# Substitutions in an antibody Fv directed at a bacterial transcriptional activator domain

The target is a bacterial transcriptional activator domain-containing protein.

Target sequence: MEGKNSNPAGVREAVTNTDLSPAATPQPSEAQSRVLARLLGMADRYRSEDALCQAADICFDLIENHEHSPEAGRAREHLMEIAEHYENGGQRRLARHLYERLL

Starting Fv, numbered sequentially along each chain: VH: EVQLVESGGGLVQPGGSLRLSCAASGFTINNAEMHWVRQAPGKGLEWVAYIYQSFDFTDYADSVKGRFTISADTSKNTAYLQMNSLRAEDTAVYYCARIESYKSGGKIIEEAYWGQGTLVTVSS VL: DIQMTQSPSSLSASVGDRVTITCRASQDVKDELAWYQQKPGKAPKLLIYSASSLQSGVPSRFSGSGSGTDFTLTISSLQPEDFATYYCQQYRKFPFTFGQGTKVEIK

Predicted starting complex, target first:
């Protein structure tokens, strides 16, 4: 139960991306955010079904190709938990490789 | 029963290429931790490469990085070692192995299965 | 890379002798250390894993000890079939390096 400060407000200031420039086309960052959120949801689904390699594929794609997104941050957390799963299951070499690829 | 059979060794000139195969039976290669380990004549063991196909994880010894590629074909249940830009110091018996650990009954259990090896000779 | 140094490089001993082989890692490998036996013309055989855990089917005269950087393989009463070369290997960190080997000759 590590190091978790409860943030009682749970509030962070939303940085609105109401930048005036993008009116000509659908907001690409909003459309991309919806796609990335769906991918993360698929990874969650795969994890719940114990399909860890499929979940990891999605998570590595998010980290490697969308590294500045909030979804990449969540993907990194998923991969840490997947690595812990293999470590706790005794697959030490595989867990080591997962951890090293995350760094 | 678990079996690993290497093939593809032979004589090759420096700068040449060779592809080794490791046919696996008794388990599914995509969820196995597969290794290549080599031994030069009269010398010790040298770890060469690792693959876990399901995560597309590979890793290599520094001596072969950039020249060798480990891969697996799950439909043939076979691991491969593609060796390019071969050098005399690559002369060795090459073993494939399944070496992994897992927890059973609260204890770490290690499994290690080795093939018979295949000889690669790099010489003019 | 973690370098593994075995000592001695070779030894001669009589049947019944206690044989001790050491392995030193250049970095902390915790308990992720294996010992292999190899006879001429054969693939290596795993004896000890996790520094001290005896592999199934390996005679109890073999034992391993140590953690961190210093490890020992002991054969409490050498038998004729123990003539072989012994290797340590760390598997804490890629690449999974072997020691250079210790050849045990029966006198």
């Amino acid at each position: 139960m590590e190091g978790k400060n409860s943030n009682p407000a749970g509030v962070r200031e939303a940085v609105t991306n109401t930048d005036l420039s993008p009116a000509a086309t659908p907001q690409p960052s909003e459309a991309q955010s919806r796609v990335l959120a769906r991918l993360l949801g698929m990874a969650d689904r795969y994890r719940s079904e114990d399909a860890l390699c499929q979940a990891a594929d999605i998570c590595f794609d998010l980290i490697e190709n969308h590294e500045h997104s909030p979804e990449a941050g969540r993907a990194r957390e998923h991969l840490m938990e997947i690595a812990e799963h293999y470590e706790n299951g005794g697959q030490r070499r595989l867990a080591r490789h997962l951890y090293e690829r995350l760094l | 029963e678990v079996q690993l059979v290497e093939s593809g060794g032979g004589l090759v000139q420096p700068g040449g290429s060779l592809r080794l195969s490791c046919a696996a039976s008794g388990f599914t290669i995509n969820n196995a931790e597969m290794h290549w380990v080599r031994q030069a004549p009269g010398k010790g063991l040298e770890w060469v490469a690792y693959i876990y196909q399901s995560f597309d994880f590979t890793d290599y010894a520094d001596s072969v990085k950039g020249r060798f590629t480990i891969s697996a074909d799950t439909s043939k249940n076979t691991a491969y070692l593609q060796m390019n830009s071969l050098r005399a110091e690559d002369t060795a018996v090459y073993y494939c192995a399944r070496i992994e650990s897992y927890k059973s009954g609260g204890k770490i259990i290690e499994e290690a299965y080795w093939g018979q090896g295949t000889l690669v000779t790099v010489s003019s | 890379d973690i370098q593994m140094t075995q000592s001695p490089s070779s030894l001669s001993a009589s049947v019944g002798d206690r044989v001790t082989i050491t392995c030193r890692a250049s970095q902390d490998v915790k308990d992720e250390l294996a010992w292999y036996q190899q006879k001429p013309g054969k693939a290596p055989k795993l004896l000890i894993y996790s520094a001290s855990s005896l592999q199934s089917g390996v005679p109890s005269r073999f034992s391993g000890s140590g953690s961190g950087t210093d490890f020992t393989l002991t054969i409490s009463s050498l038998q004729p079939e123990d003539f072989a070369t012994y290797y340590c290997q760390q598997y804490r960190k890629f690449p999974f390096t072997f020691g250079q080997g210790t050849k045990v000759e029966i006198k």

All structures, and all gains, losses and unchanged outcomes, are computed estimates rather than measurements.

## CDR-L3 and CDR-H3 beside target R93 and E100

VL Y91D leaves the Fv about as likely to bind as the starting design, by the model. The tyrosine in CDR-L3 rests against target R93. Aspartate keeps that contact and adds a salt bridge to R93 and a backbone hydrogen bond to target R96. VH E33 and VH I99 also engage R93, but VH E33 loses its hydrogen bond to the target L94 backbone, and VH F57 leaves target R101. These gains and losses may cancel, and the starting design remains the current lead.

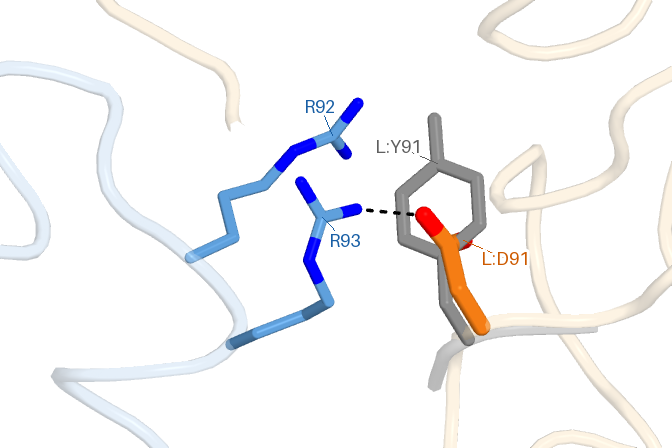
VL Y91D beside target R92 and R93, with the old side chain in gray, the new one in orange and target residues in blue. Here and below, any dashes link polar atoms that lie close in one sampled model; the text follows the consensus of the predictions, so the two can differ.

VL K93R, also in CDR-L3, makes no appreciable difference to the predicted likelihood of binding. Lysine and arginine both only graze target E100, so the substitution keeps a positive charge at a marginal contact. Elsewhere, VH F55 loses contact with target L52, while VH D59 is no longer close to the like charge of E100. The substitution is not kept.

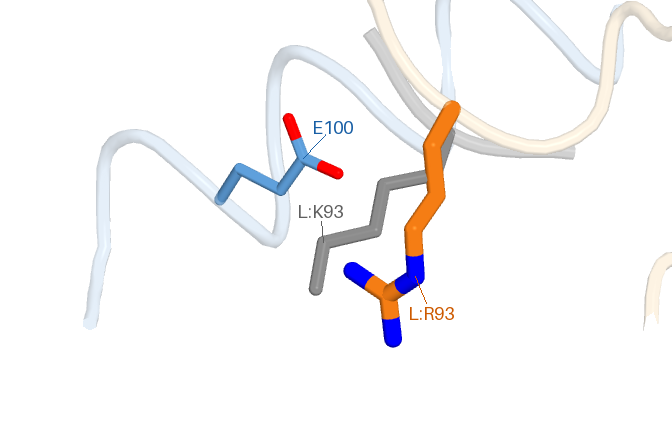
VL K93R beside target E100.

With VH E110K in CDR-H3, the model finds the Fv far less likely to bind. The glutamate forms a salt bridge with target R93, and lysine would replace that attraction with a pair of positive charges. This is a plausible cause, but the variant has no reliable predicted pose in which to check it. VH E110 stays.

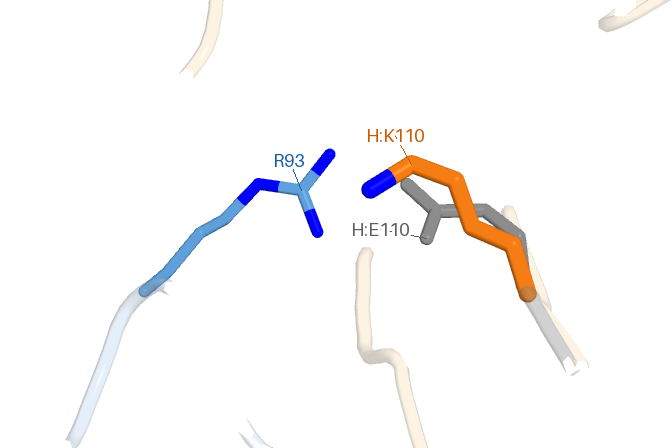
VH E110K near target R93, with the variant superimposed on the earlier design's pose.

## CDR-H2 near target C53, and the base of CDR-H3

The VH S54T variant is less likely to bind, by the model. Both serine and threonine touch C53 on a target helix, but with threonine the nearby VH F55 and VH F57 lose contact with target L94. VH E33 also trades its hydrogen bond to the L94 backbone for a salt bridge with target R93. The added methyl group may disturb how CDR-H2 sits, and serine is retained.

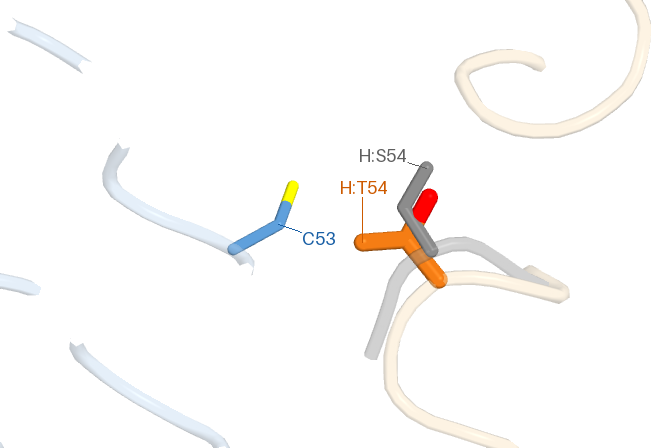
VH S54T beside target C53.

VH E111K, at the base of CDR-H3, makes the Fv more likely to bind in the model. Neither side chain has a steady contact with the target, so the effect appears indirect, perhaps through loop conformation or overall charge. VH E33 gains a hydrogen bond to target Q91, VH D59 gains one to target H97, and VH I99 meets target R93. Meanwhile, VH F55 loses contact with target L94, and VH S101 loses its hydrogen bond to the target G90 backbone. The same charge reversal thus has opposite outcomes at adjacent positions, probably because only VH E110 pairs with a target arginine. This variant becomes the current lead.

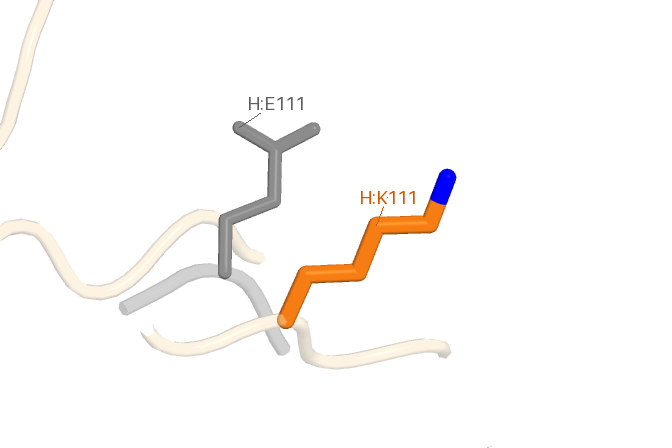
VH E111K, with no target residue close enough to be drawn.

## The charged helix from target R92 to E100

VL D31E in CDR-L1 is predicted to be less likely to bind than the current lead. Either acid forms a salt bridge with target R92, so the longer side chain may need a shift in pose to keep it. Consistent with this, VH E33 exchanges its hydrogen bonds to target Q91 and L94 for a salt bridge with target R93, and VH D59 loses its bond to target H97. VH F55 gains contact with target L94 and L98, apparently without compensating. Aspartate stays.

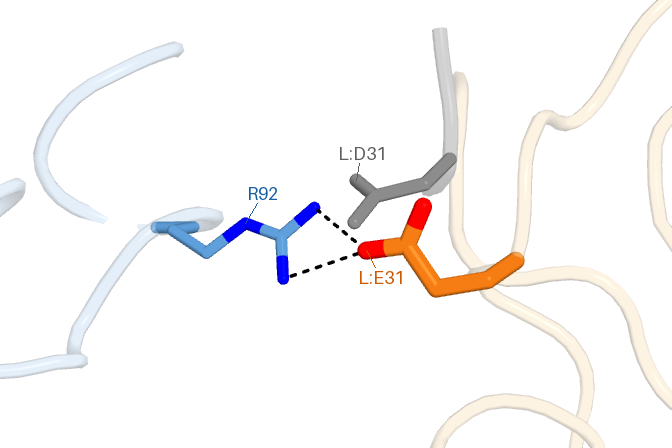
VL D31E beside target R92.

By the model, VL F94K in CDR-L3 gives a variant that is more likely to bind. Phenylalanine lies against target R96, H97 and E100 and makes a backbone hydrogen bond to E100. Lysine instead forms a hydrogen bond with H97 and a salt bridge with E100, which probably suits this polar stretch of helix better. VH E33 also changes partners, leaving target Q91 and L94 for a salt bridge with target R93 and a hydrogen bond with H97, while VH D59 releases H97. The current lead now carries VH E111K and VL F94K.

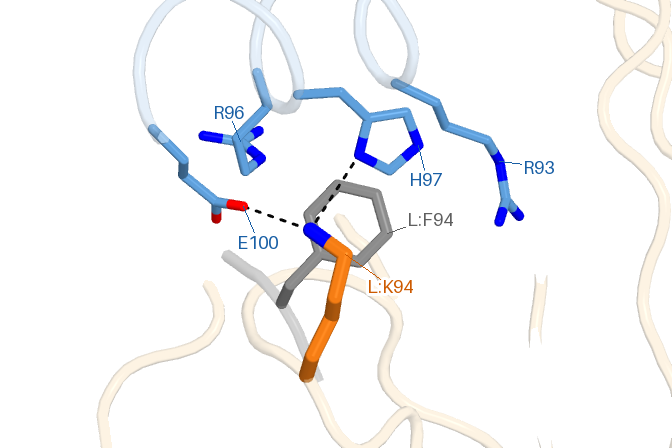
VL F94K with target R93, R96, H97 and E100.

VH E33Q in CDR-H1 leaves the Fv far less likely to bind, according to the model. In the current lead, the glutamate touches target R93 and H97, forming a salt bridge with the first and a hydrogen bond with the second. Glutamine retains only the packing against R93, and VL K94 also loses its hydrogen bond to H97. Because the two side chains are so similar in size, the negative charge is probably what matters. The substitution is dropped.

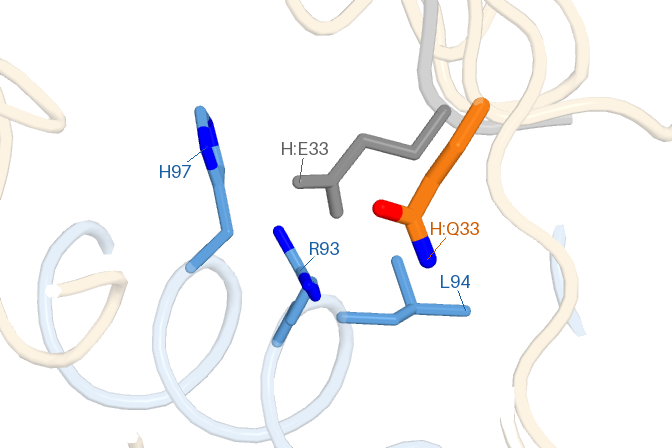
VH E33Q with target R93, L94 and H97.

VL Y91D, now made alongside VH E111K and VL F94K, is more likely to bind than the current lead, by the model. Aspartate again keeps the contact with target R93 and adds a salt bridge, joining VH E33 and VH E110 around that arginine. VL E32 gains contact with target R92, and VL F96 with R93. The VH E33 hydrogen bond to target H97 is lost, as are the contacts of VH F57 with target R101 and VH I99 with R93. Since this substitution is neutral in the starting design, its benefit appears to depend on one or both of the lysines introduced since. It is carried forward with them.

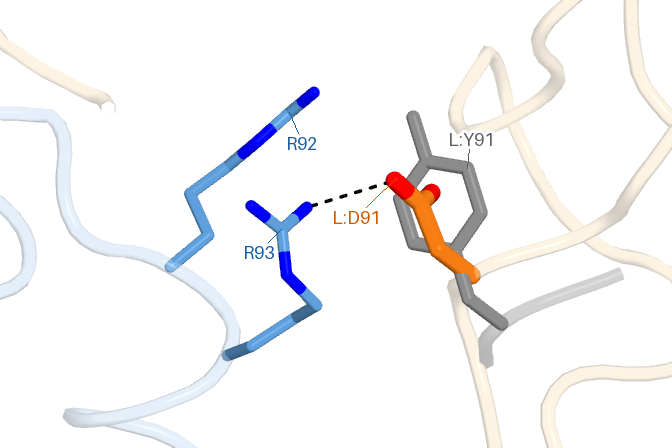
VL Y91D beside target R92 and R93.

## CDR-H2 on the hydrophobic patch

The model rates VH F55Y far less likely to bind. Phenylalanine sits among target L52, C53, A56, Y86, L94 and L98, a largely nonpolar patch formed by helices. Tyrosine loses L52 but adds a hydrogen bond to Y86 and a backbone hydrogen bond to target R101. Other contacts shift in both directions: VH E33 regains its bond to target H97, for example, while VL R92 loses its bond to target R96 and VL F96 leaves target R93. The cost of fitting a hydroxyl into this patch may exceed what the new bonds return. Phenylalanine is retained.

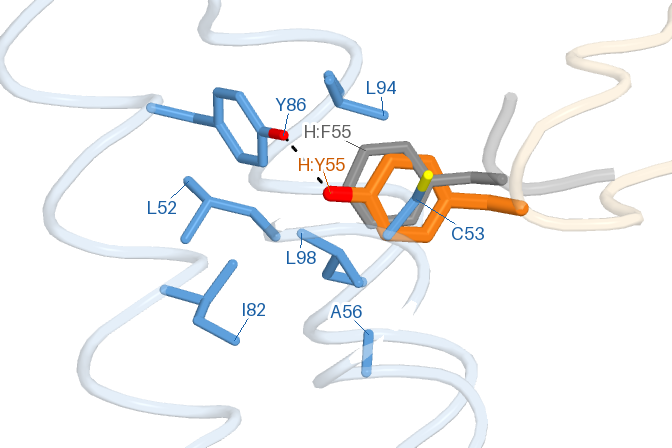
VH F55Y among target L52, C53, A56, I82, Y86, L94 and L98.

The VH F57L variant is far less likely to bind, by the model. The ring spans target F60, L94, H97 and L98, whereas leucine keeps H97 and L98 and reaches target R101 but leaves F60 and L94. Despite some new contacts by VH F55 and VH I99, the salt bridge from VH E110 to target R93 disappears, along with CDR-L3 contacts to R93 and target R96. The broad aromatic surface may therefore both cover the patch and steady the pose. The current lead is unchanged.

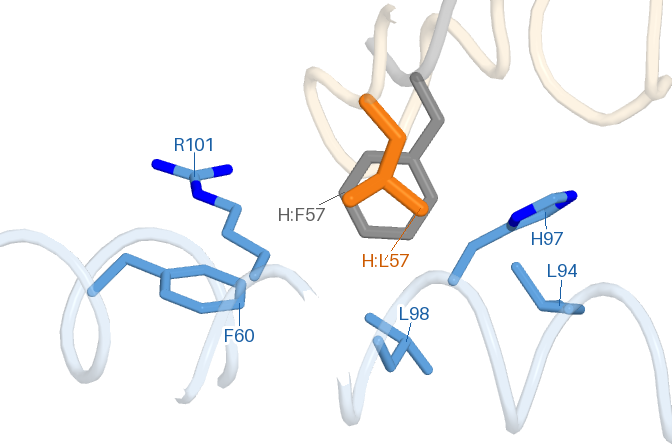
VH F57L with target F60, L94, H97, L98 and R101.

## The VH loops and the target turn at G90 and Q91

VH I29S in CDR-H1 makes binding less likely in the model. Neither residue contacts the target steadily, and VH Y50 loses its packing against target H97. The contacts explain little here, although a small polar residue may support the loop less well than isoleucine. The substitution is not kept.

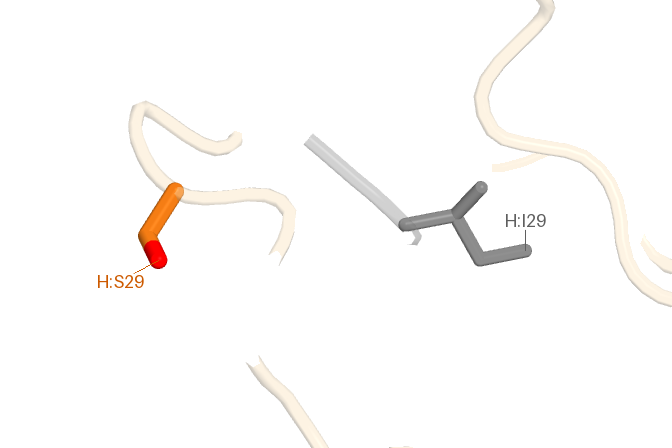
VH I29S, with the old binder superimposed on the new pose and no target residue close enough to be drawn.

With VH Y52K in CDR-H2, the Fv is predicted to be less likely to bind. Tyrosine lies against target L94, and lysine keeps that contact while adding a hydrogen bond to target Q91. Contact with target G90 passes from VH K103 to VH I108. A flexible, charged side chain may cover the leucine less well than a ring does, even with the extra bond. Tyrosine stays.

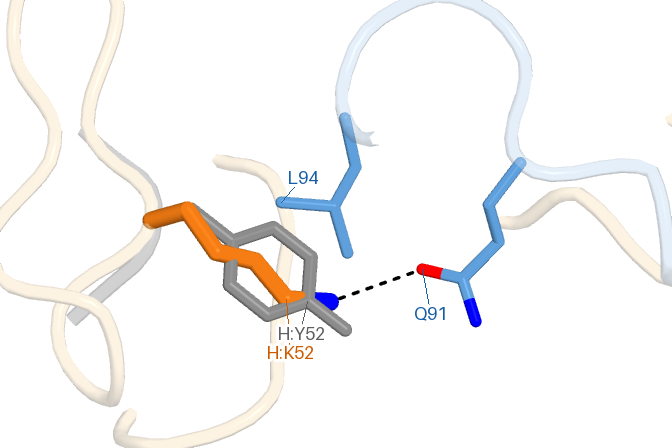
VH Y52K beside target Q91 and L94.

VH Y102F in CDR-H3 is about as likely to bind as the current lead, by the model. Either ring only brushes target G89 and G90, suggesting that the hydroxyl contributes little. VH K103 loses contact with G90 at no evident cost. The substitution is not carried forward.

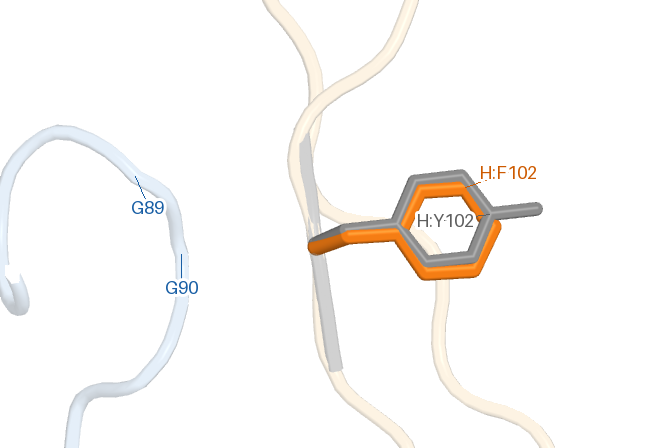
VH Y102F beside target G89 and G90.

## CDR-L3 and CDR-H2 along target R93 to L98

The model finds VL F96L in CDR-L3 less likely to bind. Phenylalanine rests against target R93, whereas the smaller leucine makes no lasting target contact. VL D91 gains a backbone hydrogen bond to target R96, and VH K103 loses contact with target G90. The outcome suggests that R93 benefits from an aromatic neighbor as well as acidic partners, and phenylalanine is kept.

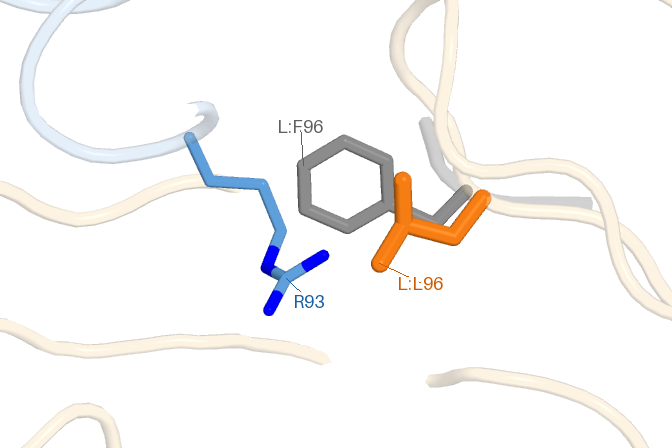
VL F96L beside target R93.

VH F57I in CDR-H2 lowers the predicted likelihood of binding. Of the ring's contacts with target F60, L94, H97 and L98, isoleucine keeps only H97. VH Y50 also loses its hydrogen bond to H97, and VH D56 comes close to the like charge of target D57. As with leucine, hydrophobicity alone seems insufficient without the reach and flat face of the ring. The current lead stands.

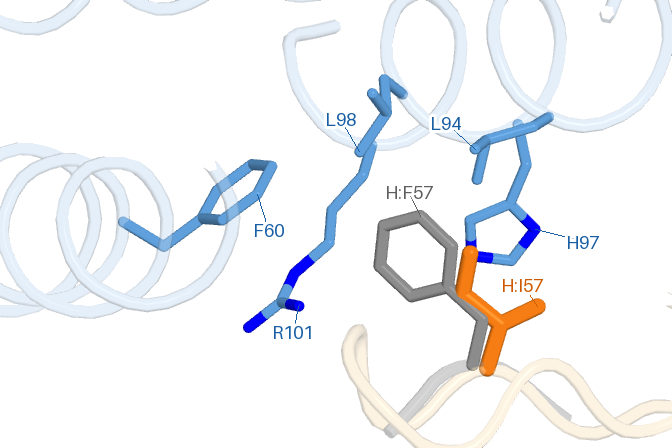
VH F57I with target F60, L94, H97, L98 and R101.

VL R92L in CDR-L3 is less likely to bind, by the model. The VL arginine makes a backbone hydrogen bond to target R96, although their positive charges lie close together. Leucine removes that repulsion and touches R96, but the hydrogen bond is lost. So are the salt bridge from VH E110 to target R93 and the packing of VL E32 against target R92. These losses may outweigh the new contacts of VH E33 with target H97 and VH F57 with target R101. Arginine is retained.

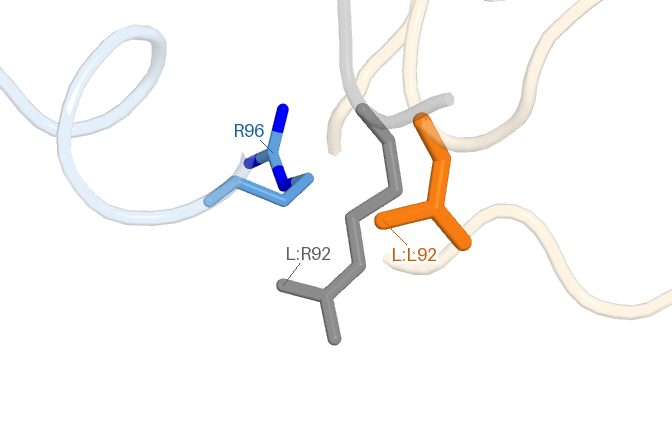
VL R92L beside target R96.

## The whole interface

The best design carries VH E111K and VL Y91D/F94K. By the model, it is far more likely to bind than the starting Fv, and its interface is predicted with confidence.

Final Fv: VH: EVQLVESGGGLVQPGGSLRLSCAASGFTINNAEMHWVRQAPGKGLEWVAYIYQSFDFTDYADSVKGRFTISADTSKNTAYLQMNSLRAEDTAVYYCARIESYKSGGKIIEKAYWGQGTLVTVSS VL: DIQMTQSPSSLSASVGDRVTITCRASQDVKDELAWYQQKPGKAPKLLIYSASSLQSGVPSRFSGSGSGTDFTLTISSLQPEDFATYYCQQDRKKPFTFGQGTKVEIK

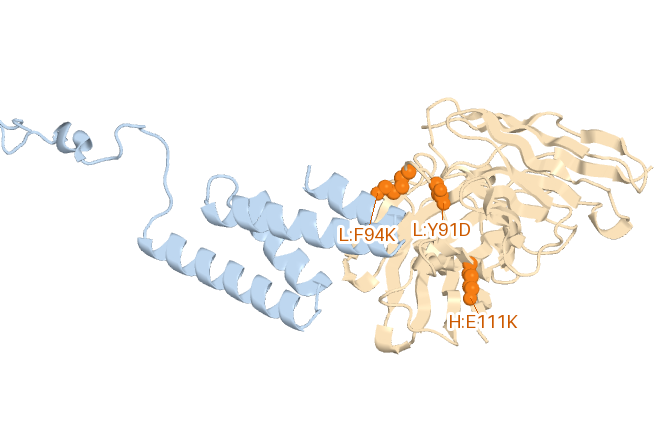
The final complex, with the target in pale blue, the binder in pale orange and the side chains that differ from the start as orange spheres.

The predictions favor a binder that matches the charges along the helix from target R92 to E100. Target R93 is central, with the acids VH E33, VH E110 and VL D91 around it and the ring of VL F96 alongside. Target R92 pairs with VL E32 and with VL D31, where aspartate is preferred to glutamate. Target H97 and E100 favor lysine over phenylalanine at VL position 94. Away from direct contact, lysine is preferred to glutamate at VH position 111.

On the neighboring hydrophobic patch, the predictions favor phenylalanine at VH positions 55 and 57, supported by the ring of VH Y52 and the small VH S54. They disfavor adding a hydroxyl to VH F55, replacing VH F57 or VL F96 with a branched aliphatic residue, and neutralizing or reversing the acids around target R93. They also disfavor serine in place of VH I29, although it makes no steady contact, and leucine in place of VL R92, although this removes a repulsion. An added hydrogen bond or a relieved charge clash is therefore best judged together with what happens to the rest of the predicted interface.